Variants of a minibinder against an NTP pyrophosphohydrolase

The starting design is a 63-residue helical minibinder that lays its second and third helices against an NTP pyrophosphohydrolase from Haloferacales.

Target sequence: MVFAAGGLLWRDGLDTLAVVHRPRYDDWSLPKGKLEPGELLPETAVREVEEETGFAVRREGFAGRYQYEVSVGPKTVFVWHMRALAERAPPDDEVDELAWLGVDEALARLTYDLERDLLRRATARDGR

Starting design: MSKLERFVFKILDKLNEEEHFEVASLAARKVKALPKGSPENKYYTEIFIITEKFIQIQGAKSQ

Folding the sequences together gives this model.
């Protein structure tokens, strides 16, 4: 079982969110990564989003979770709403592009159905 | 609902959202640290699944 966490990182209210390109997989995904020793999942979420986007962030409410099978069993990803603060660094080496997209644009750009479905669920409640 | 699920739900119902993620995180760390297939690994895997289910149900209620 694999445990991961990430974020819907919003800029300018809830108008645009960060989506990252990973050259290793040639994909577009939400910023996320695996739980490390000594971490709580919300801490993993903040750390991975800050590392992959280069932004300082403020974690806000829980956005949702999704699960899929990987070679070593189920992988669960927990996702929080986050607000972008200051840009502090370039993205880490796993990410070569950061895009700030409106929700419809992000739904089109994201490679994986599970991440699109999460984004739809997370924005449907409040019309976001 | 299993006996373990009822027990864990009773506990989680007394906790706040941040504490729910603490429980999930601690269970996840136990699952990572314990031998795969061991009774202890299966026990903490079940606790994690129960906690995840509770979190998902609470998220649906607030929507």
């Amino acid at each position: 079982m694999v445990f991961a966490a990430g974020g819907l990182l919003w800029r300018d209210g809830l108008d645009t969110l960060a989506v990252v390109h990973r050259p290793r997989y040639d994909d577009w995904s939400l910023p996320k990564g695996k739980l490390e020793p000594g971490e709580l999942l919300p801490e993993t979420a903040v750390r991975e989003v800050e590392e992959e986007t280069g932004f300082a962030v403020r974690r806000e409410g829980f956005a949702g979770r999704y699960q899929y099978e990987v070679s070593v069993g189920p992988k669960t990803v927990f996702v929080w709403h986050m607000r972008a603060l200051a840009e502090r660094a370039p993205p880490d080496d796993e990410v070569d592009e950061l895009a700030w997209l409106g929700v419809d644009e992000a739904l089109a750009r994201l490679t994986y159905d599970l991440e699109r479905d999460l984004l739809r669920r997370a924005t449907a409640r409040d019309g976001r | 609902m299993s006996k373990l699920e009822r027990f864990v739900f009773k506990i989680l119902d007394k906790l706040n959202e941040e504490e729910h993620f603490e429980v999930a995180s601690l269970a996840a760390r136990k699952v990572k640290a314990l031998p795969k297939g061991s009774p202890e690994n299966k026990y903490y895997t079940e606790i994690f699944i129960i906690t995840e289910k509770f979190i998902q149900i609470q998220g649906a209620k607030s929507q």

Binder Phe21 and Phe48 rest on a largely hydrophobic target surface that includes Phe3, Phe62, Phe78 and Trp80. Binder Glu18 and Glu52 form salt bridges with target Arg59 and Arg65, respectively. All structures and binding effects here are computed rather than measured, and may be mistaken. Each round mutates the template, meaning the best design so far.

Round 1 changes valine 31 to threonine in helix 2, where valine leans on target Phe3. Does this mutation raise affinity? Prediction: No, it reduces affinity. Threonine only grazes the ring, probably because a hydroxyl suits it less than the methyl it replaces.

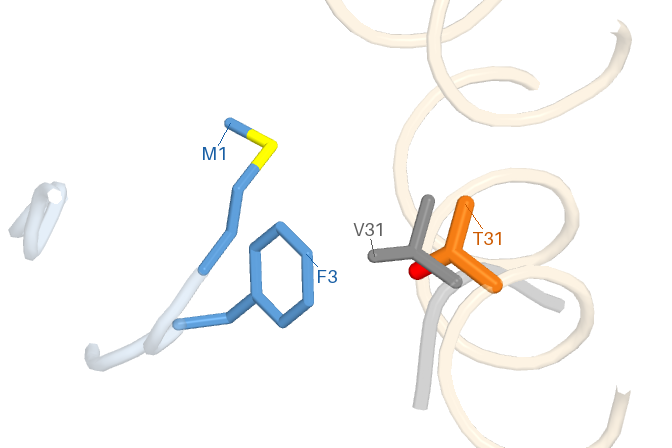
Valine 31 to threonine near target Met1 and Phe3, with the old side chain gray, the new one orange and target residues blue. Dashes in these pictures mark polar contacts in a single prediction; only those that persist from model to model count as bonds in the text.

Round 2 changes serine 25 to tryptophan. This helix 2 serine nestles against target Leu40 and Leu41, hydrogen bonding to the latter's backbone. Is the variant a stronger binder than the template? Prediction: No, far weaker. No reliable bound arrangement emerges, suggesting that the bulky indole cannot fit.

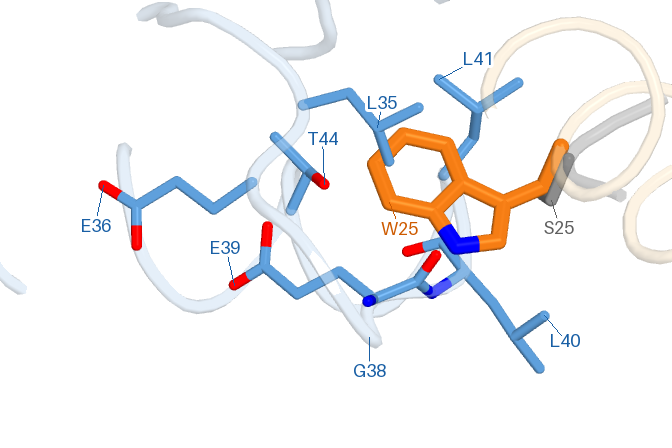
Serine 25 to tryptophan, overlaid on the template's pose near target Glu39, Leu40 and Leu41.

Round 3 changes glycine 59, which has no lasting target contact, to histidine. How does this helix 3 mutation change binding? Prediction: It boosts binding greatly, and the variant becomes the template. Histidine meets target Phe62 and Ala63 and hydrogen bonds to the Ala63 backbone, likely extending the interface where glycine cannot reach. Binder Gln56 also settles against target Arg65, while binder Ile49 leaves target Met1.

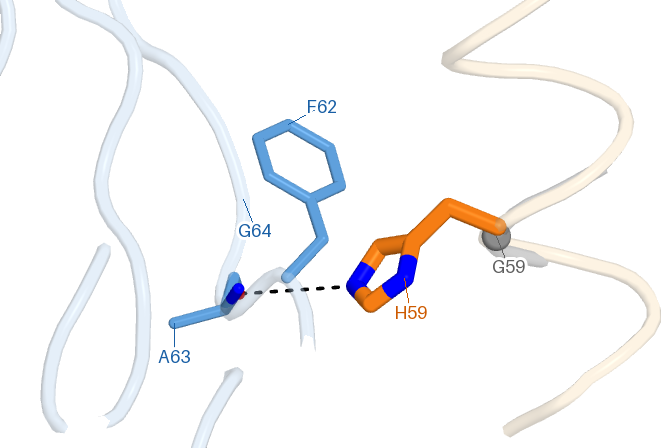
Glycine 59 to histidine beside target Phe62, Ala63 and Gly64.

Round 4 changes glutamate 17 to aspartate in helix 2 and glutamate 52 to lysine in helix 3. The first brushes target Phe62; the second pairs with target Arg65 and touches Phe78. What is the consequence for binding? Prediction: Sharply reduced binding. The model cannot place the binder with confidence. Repulsion between lysine and arginine is a plausible cause, though neither mutation is tested alone.

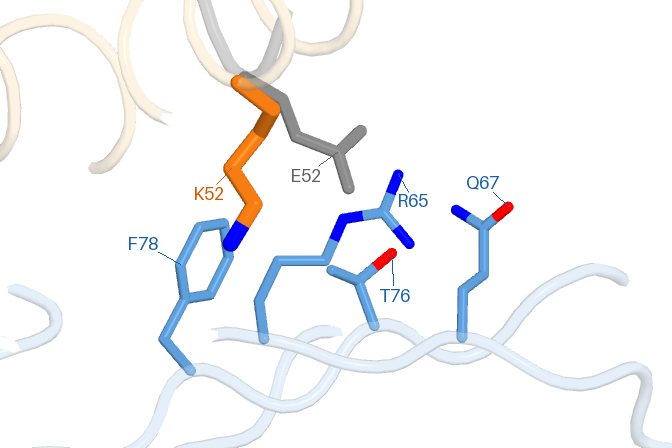
Glutamate 52 to lysine, overlaid on the template's pose near target Arg65 and Phe78.

Round 5 changes phenylalanine 7 to glutamate in helix 1, off the interface. Does the variant bind worse than the template? Prediction: No, they are comparable, and the template stays. Glutamate likewise finds no target partner.

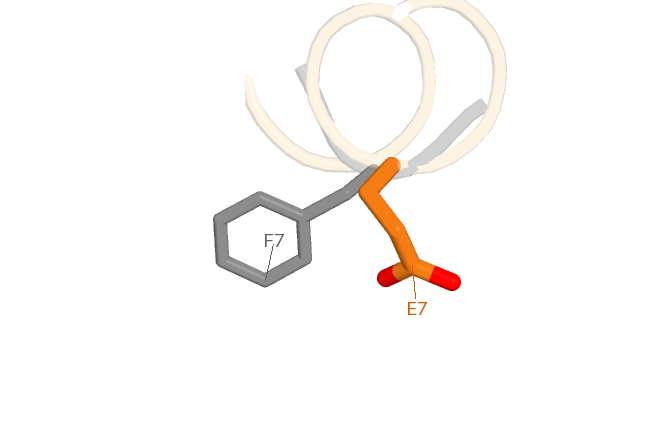
Phenylalanine 7 to glutamate, with no target residue nearby.

Round 6 changes arginine 29 to proline and phenylalanine 48 to leucine. The helix 2 arginine hydrogen bonds to the target backbone at Gly38 and Glu39; the helix 3 phenylalanine contacts target Met1, Phe3 and Phe78. Does the pair improve affinity? Prediction: No, affinity falls steeply. No dependable complex results. Proline may disrupt the helix and leucine may underfill the aromatic site, but their effects cannot be separated.

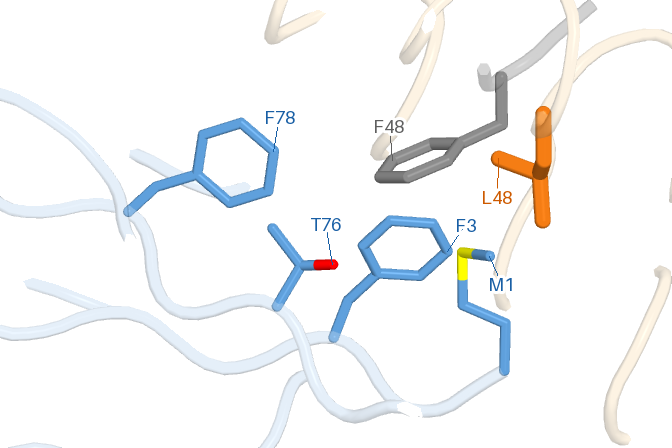
Phenylalanine 48 to leucine among target Met1, Phe3, Thr76 and Phe78.

Round 7 changes threonine 45 to valine in helix 3, against target Met1. Is this a stronger binder? Prediction: No, equivalent, so threonine stays. The similarly shaped valine keeps the contact, suggesting that the hydroxyl matters little.

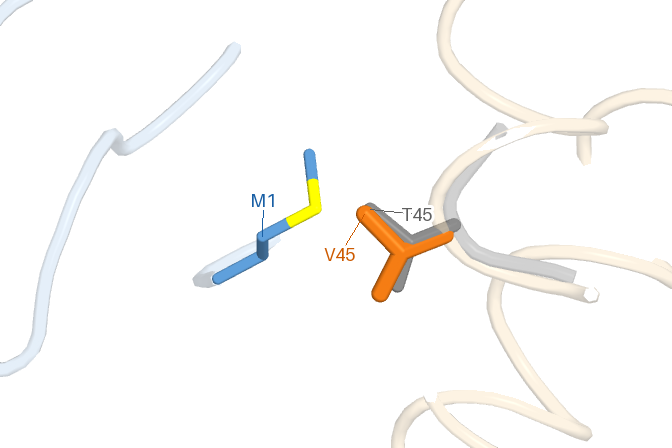
Threonine 45 to valine beside target Met1.

Round 8 changes glutamate 22 to valine and lysine 32 to leucine, both in helix 2. The glutamate skims target Leu40; the lysine lies against target Phe3 and hydrogen bonds to the target's Leu35 backbone. How does binding respond? Prediction: It strengthens, and both mutations join the template. Valine still only skims Leu40, while leucine keeps the Phe3 contact without the hydrogen bond. Nonpolar side chains may suit these neighbors better, though neither mutation can take sole credit.

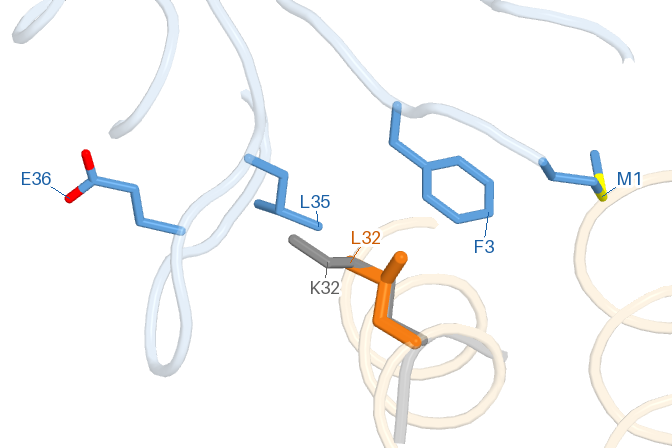
Lysine 32 to leucine near target Phe3 and Leu35.

Round 9 changes phenylalanine 21 to lysine. This helix 2 ring sits among target Pro42, Phe62, Phe78 and Trp80. What happens to binding? Prediction: It is greatly reduced. The binder's placement becomes uncertain, probably because aromatic packing is lost and a charge is costly to bury.

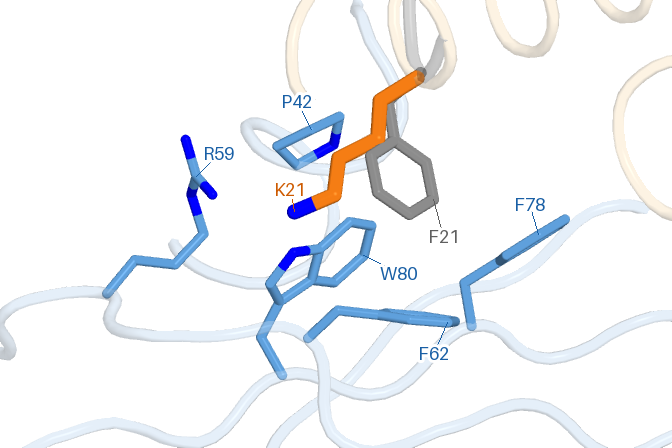
Phenylalanine 21 to lysine, overlaid on the template's pose among target Pro42, Phe62, Phe78 and Trp80.

Round 10 changes lysine 14, a helix 1 residue without a stable target partner, to glycine. Is binding worse? Prediction: No, it is comparable, and lysine is retained. Glycine also stays clear of the target, and its flexibility appears tolerated.

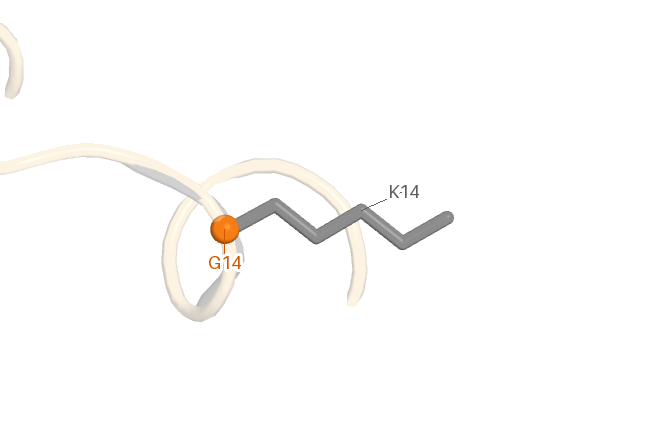
Lysine 14 to glycine, with no target residue in range.

Round 11 changes serine 62 to asparagine at the end of helix 3, where serine has no persistent target contact. Is affinity gained? Prediction: No, it is unchanged, as is the template. Asparagine adds no contact either.

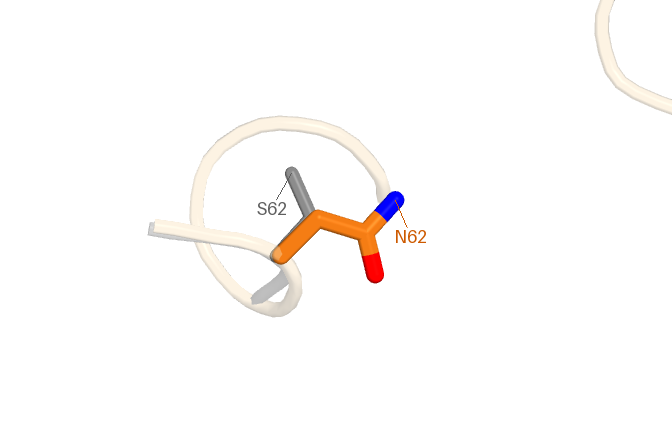
Serine 62 to asparagine, with no target residue close enough to show.

Round 12 changes alanine 28 to valine and leucine 32 to isoleucine, two helix 2 positions touching target Phe3. Does the variant bind more strongly? Prediction: No, far more weakly. Both still touch Phe3, but binder Arg29 loses its hydrogen bond to target Glu39, and binder Thr45 and Phe48 part from target Met1 and Thr76, respectively. Together, the beta-branched side chains may crowd the site and shift the binder.

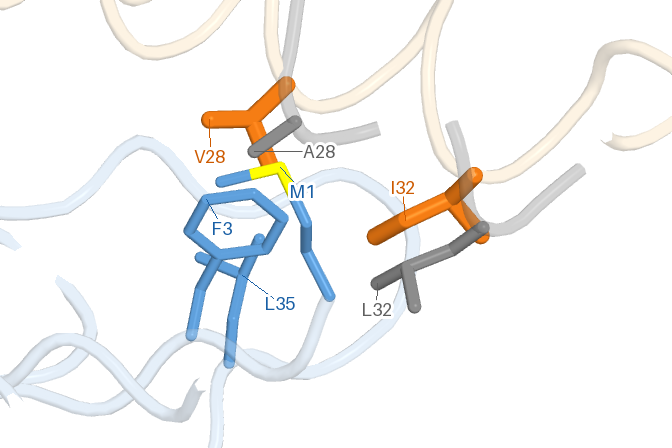
Alanine 28 to valine and leucine 32 to isoleucine near target Met1, Phe3 and Leu35.

Round 13 changes isoleucine 55 to alanine in helix 3, where isoleucine presses on target Phe62. How does this affect binding? Prediction: It erodes binding severely. Alanine falls short of the target, and binder His59 loses its packing and hydrogen bond with target Ala63, so isoleucine probably helps seat that stretch of helix.

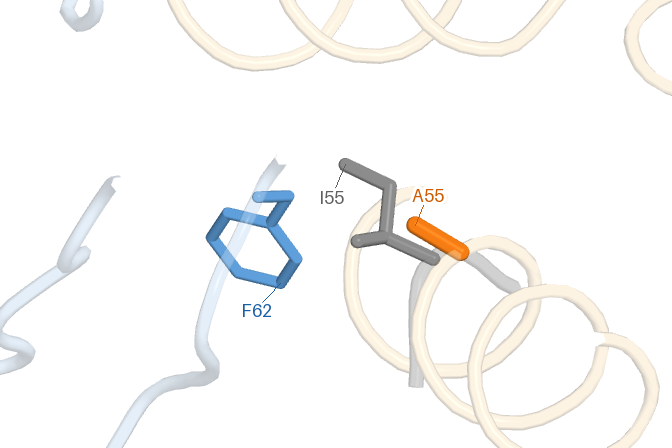
Isoleucine 55 to alanine beside target Phe62.

Round 14 changes glutamate 18, the helix 2 salt-bridge partner of target Arg59, to aspartate. What does this mean for binding? Prediction: Essentially unaltered binding, so glutamate stays. The shorter acid scarcely reaches Arg59, suggesting that the bridge contributes little.

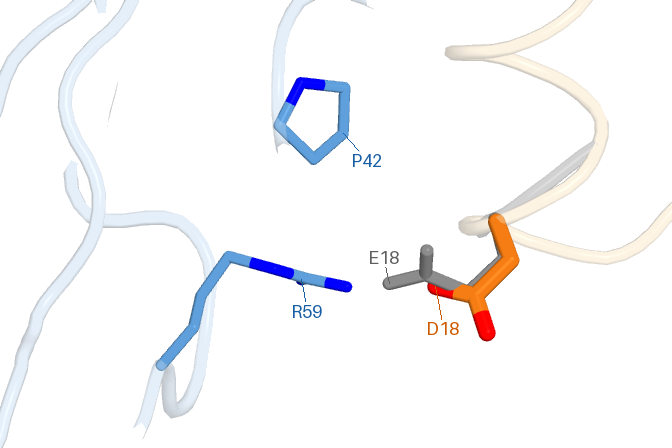
Glutamate 18 to aspartate near target Pro42 and Arg59.

Round 15 changes glutamate 52 to aspartate. This helix 3 glutamate rests on target Arg65 and Phe78, forming a salt bridge with the arginine. Is the variant worse at binding? Prediction: No, it is better, and becomes the template. Aspartate keeps the bridge and the Phe78 contact, while binder Ser25 gains packing against target Leu41. The shorter acid may let the binder sit closer.

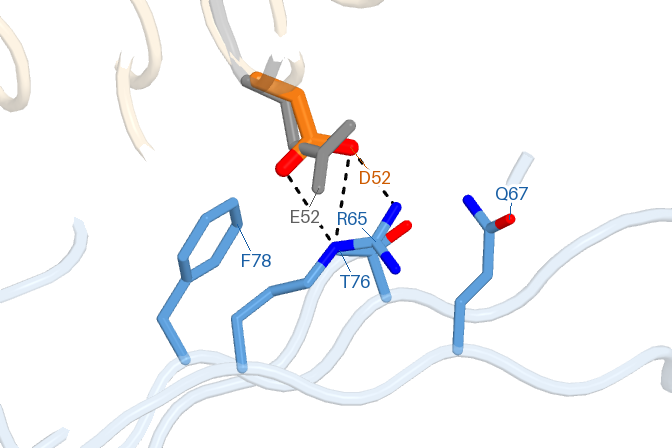
Glutamate 52 to aspartate near target Arg65 and Phe78.

Round 16 changes glutamate 18 to glutamine, again opposite target Arg59. Does affinity improve? Prediction: No, it is about the same, and the template stands. The neutral amide holds no lasting target contact, further suggesting that this bridge is dispensable.

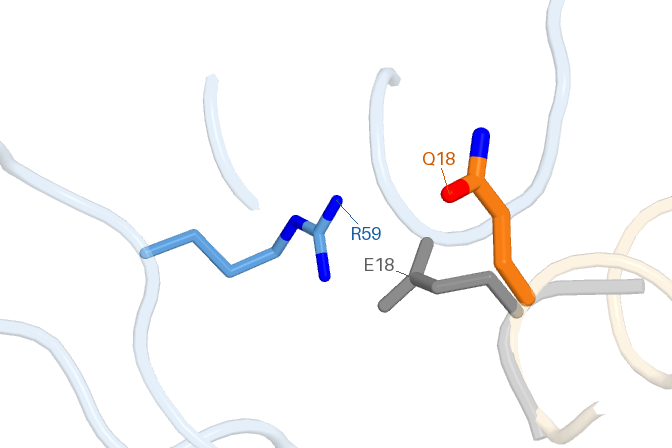
Glutamate 18 to glutamine near target Arg59.

Round 17 changes serine 25 to tyrosine, where serine touches target Leu40 and Leu41 and hydrogen bonds to the Leu41 backbone. Is this a stronger binder? Prediction: No, much weaker. As with tryptophan, no convincing fit is found, likely because a large ring lacks room.

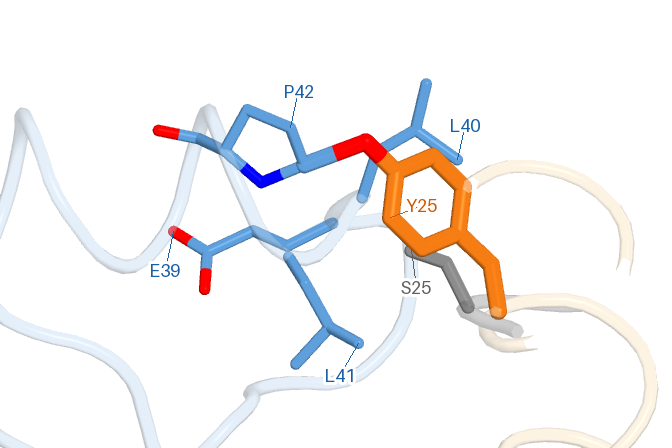
Serine 25 to tyrosine, overlaid on the template's pose near target Leu40, Leu41 and Pro42.

The best design overall carries glutamate 22 to valine, lysine 32 to leucine, glutamate 52 to aspartate and glycine 59 to histidine. It is predicted to bind far better than the start, with a confidently modelled interface.

Final design: MSKLERFVFKILDKLNEEEHFVVASLAARKVLALPKGSPENKYYTEIFIITDKFIQIQHAKSQ

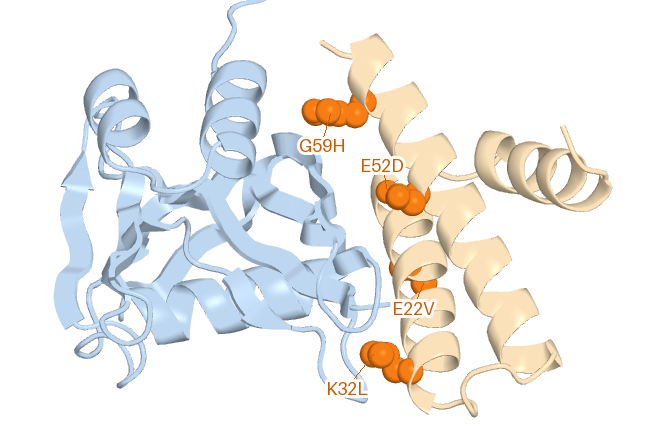
The final complex, with the target pale blue, the binder pale orange and side chains that differ from the start as orange spheres.

The predictions favor a hydrophobic binder face: Phe21 in the target's aromatic cluster, Ile55 on target Phe62, and Ala28, Val31 and Leu32 around target Phe3. Around it they favor a small serine at binder position 25, histidine at 59 reaching the target backbone, and a short acid at 52 facing target Arg65. Binder Arg29 and Phe48 seem worth keeping, although they, like positions 22, 28 and 32, are tested only in pairs. Positions 7, 14, 18, 45 and 62 tolerate the mutations tried.

The predictions argue against large rings at binder position 25, lysine at 21, threonine at 31 and alanine at 55. On paired evidence alone, they also discourage a positive charge at 52, proline at 29 with leucine at 48, and beta-branching at both 28 and 32.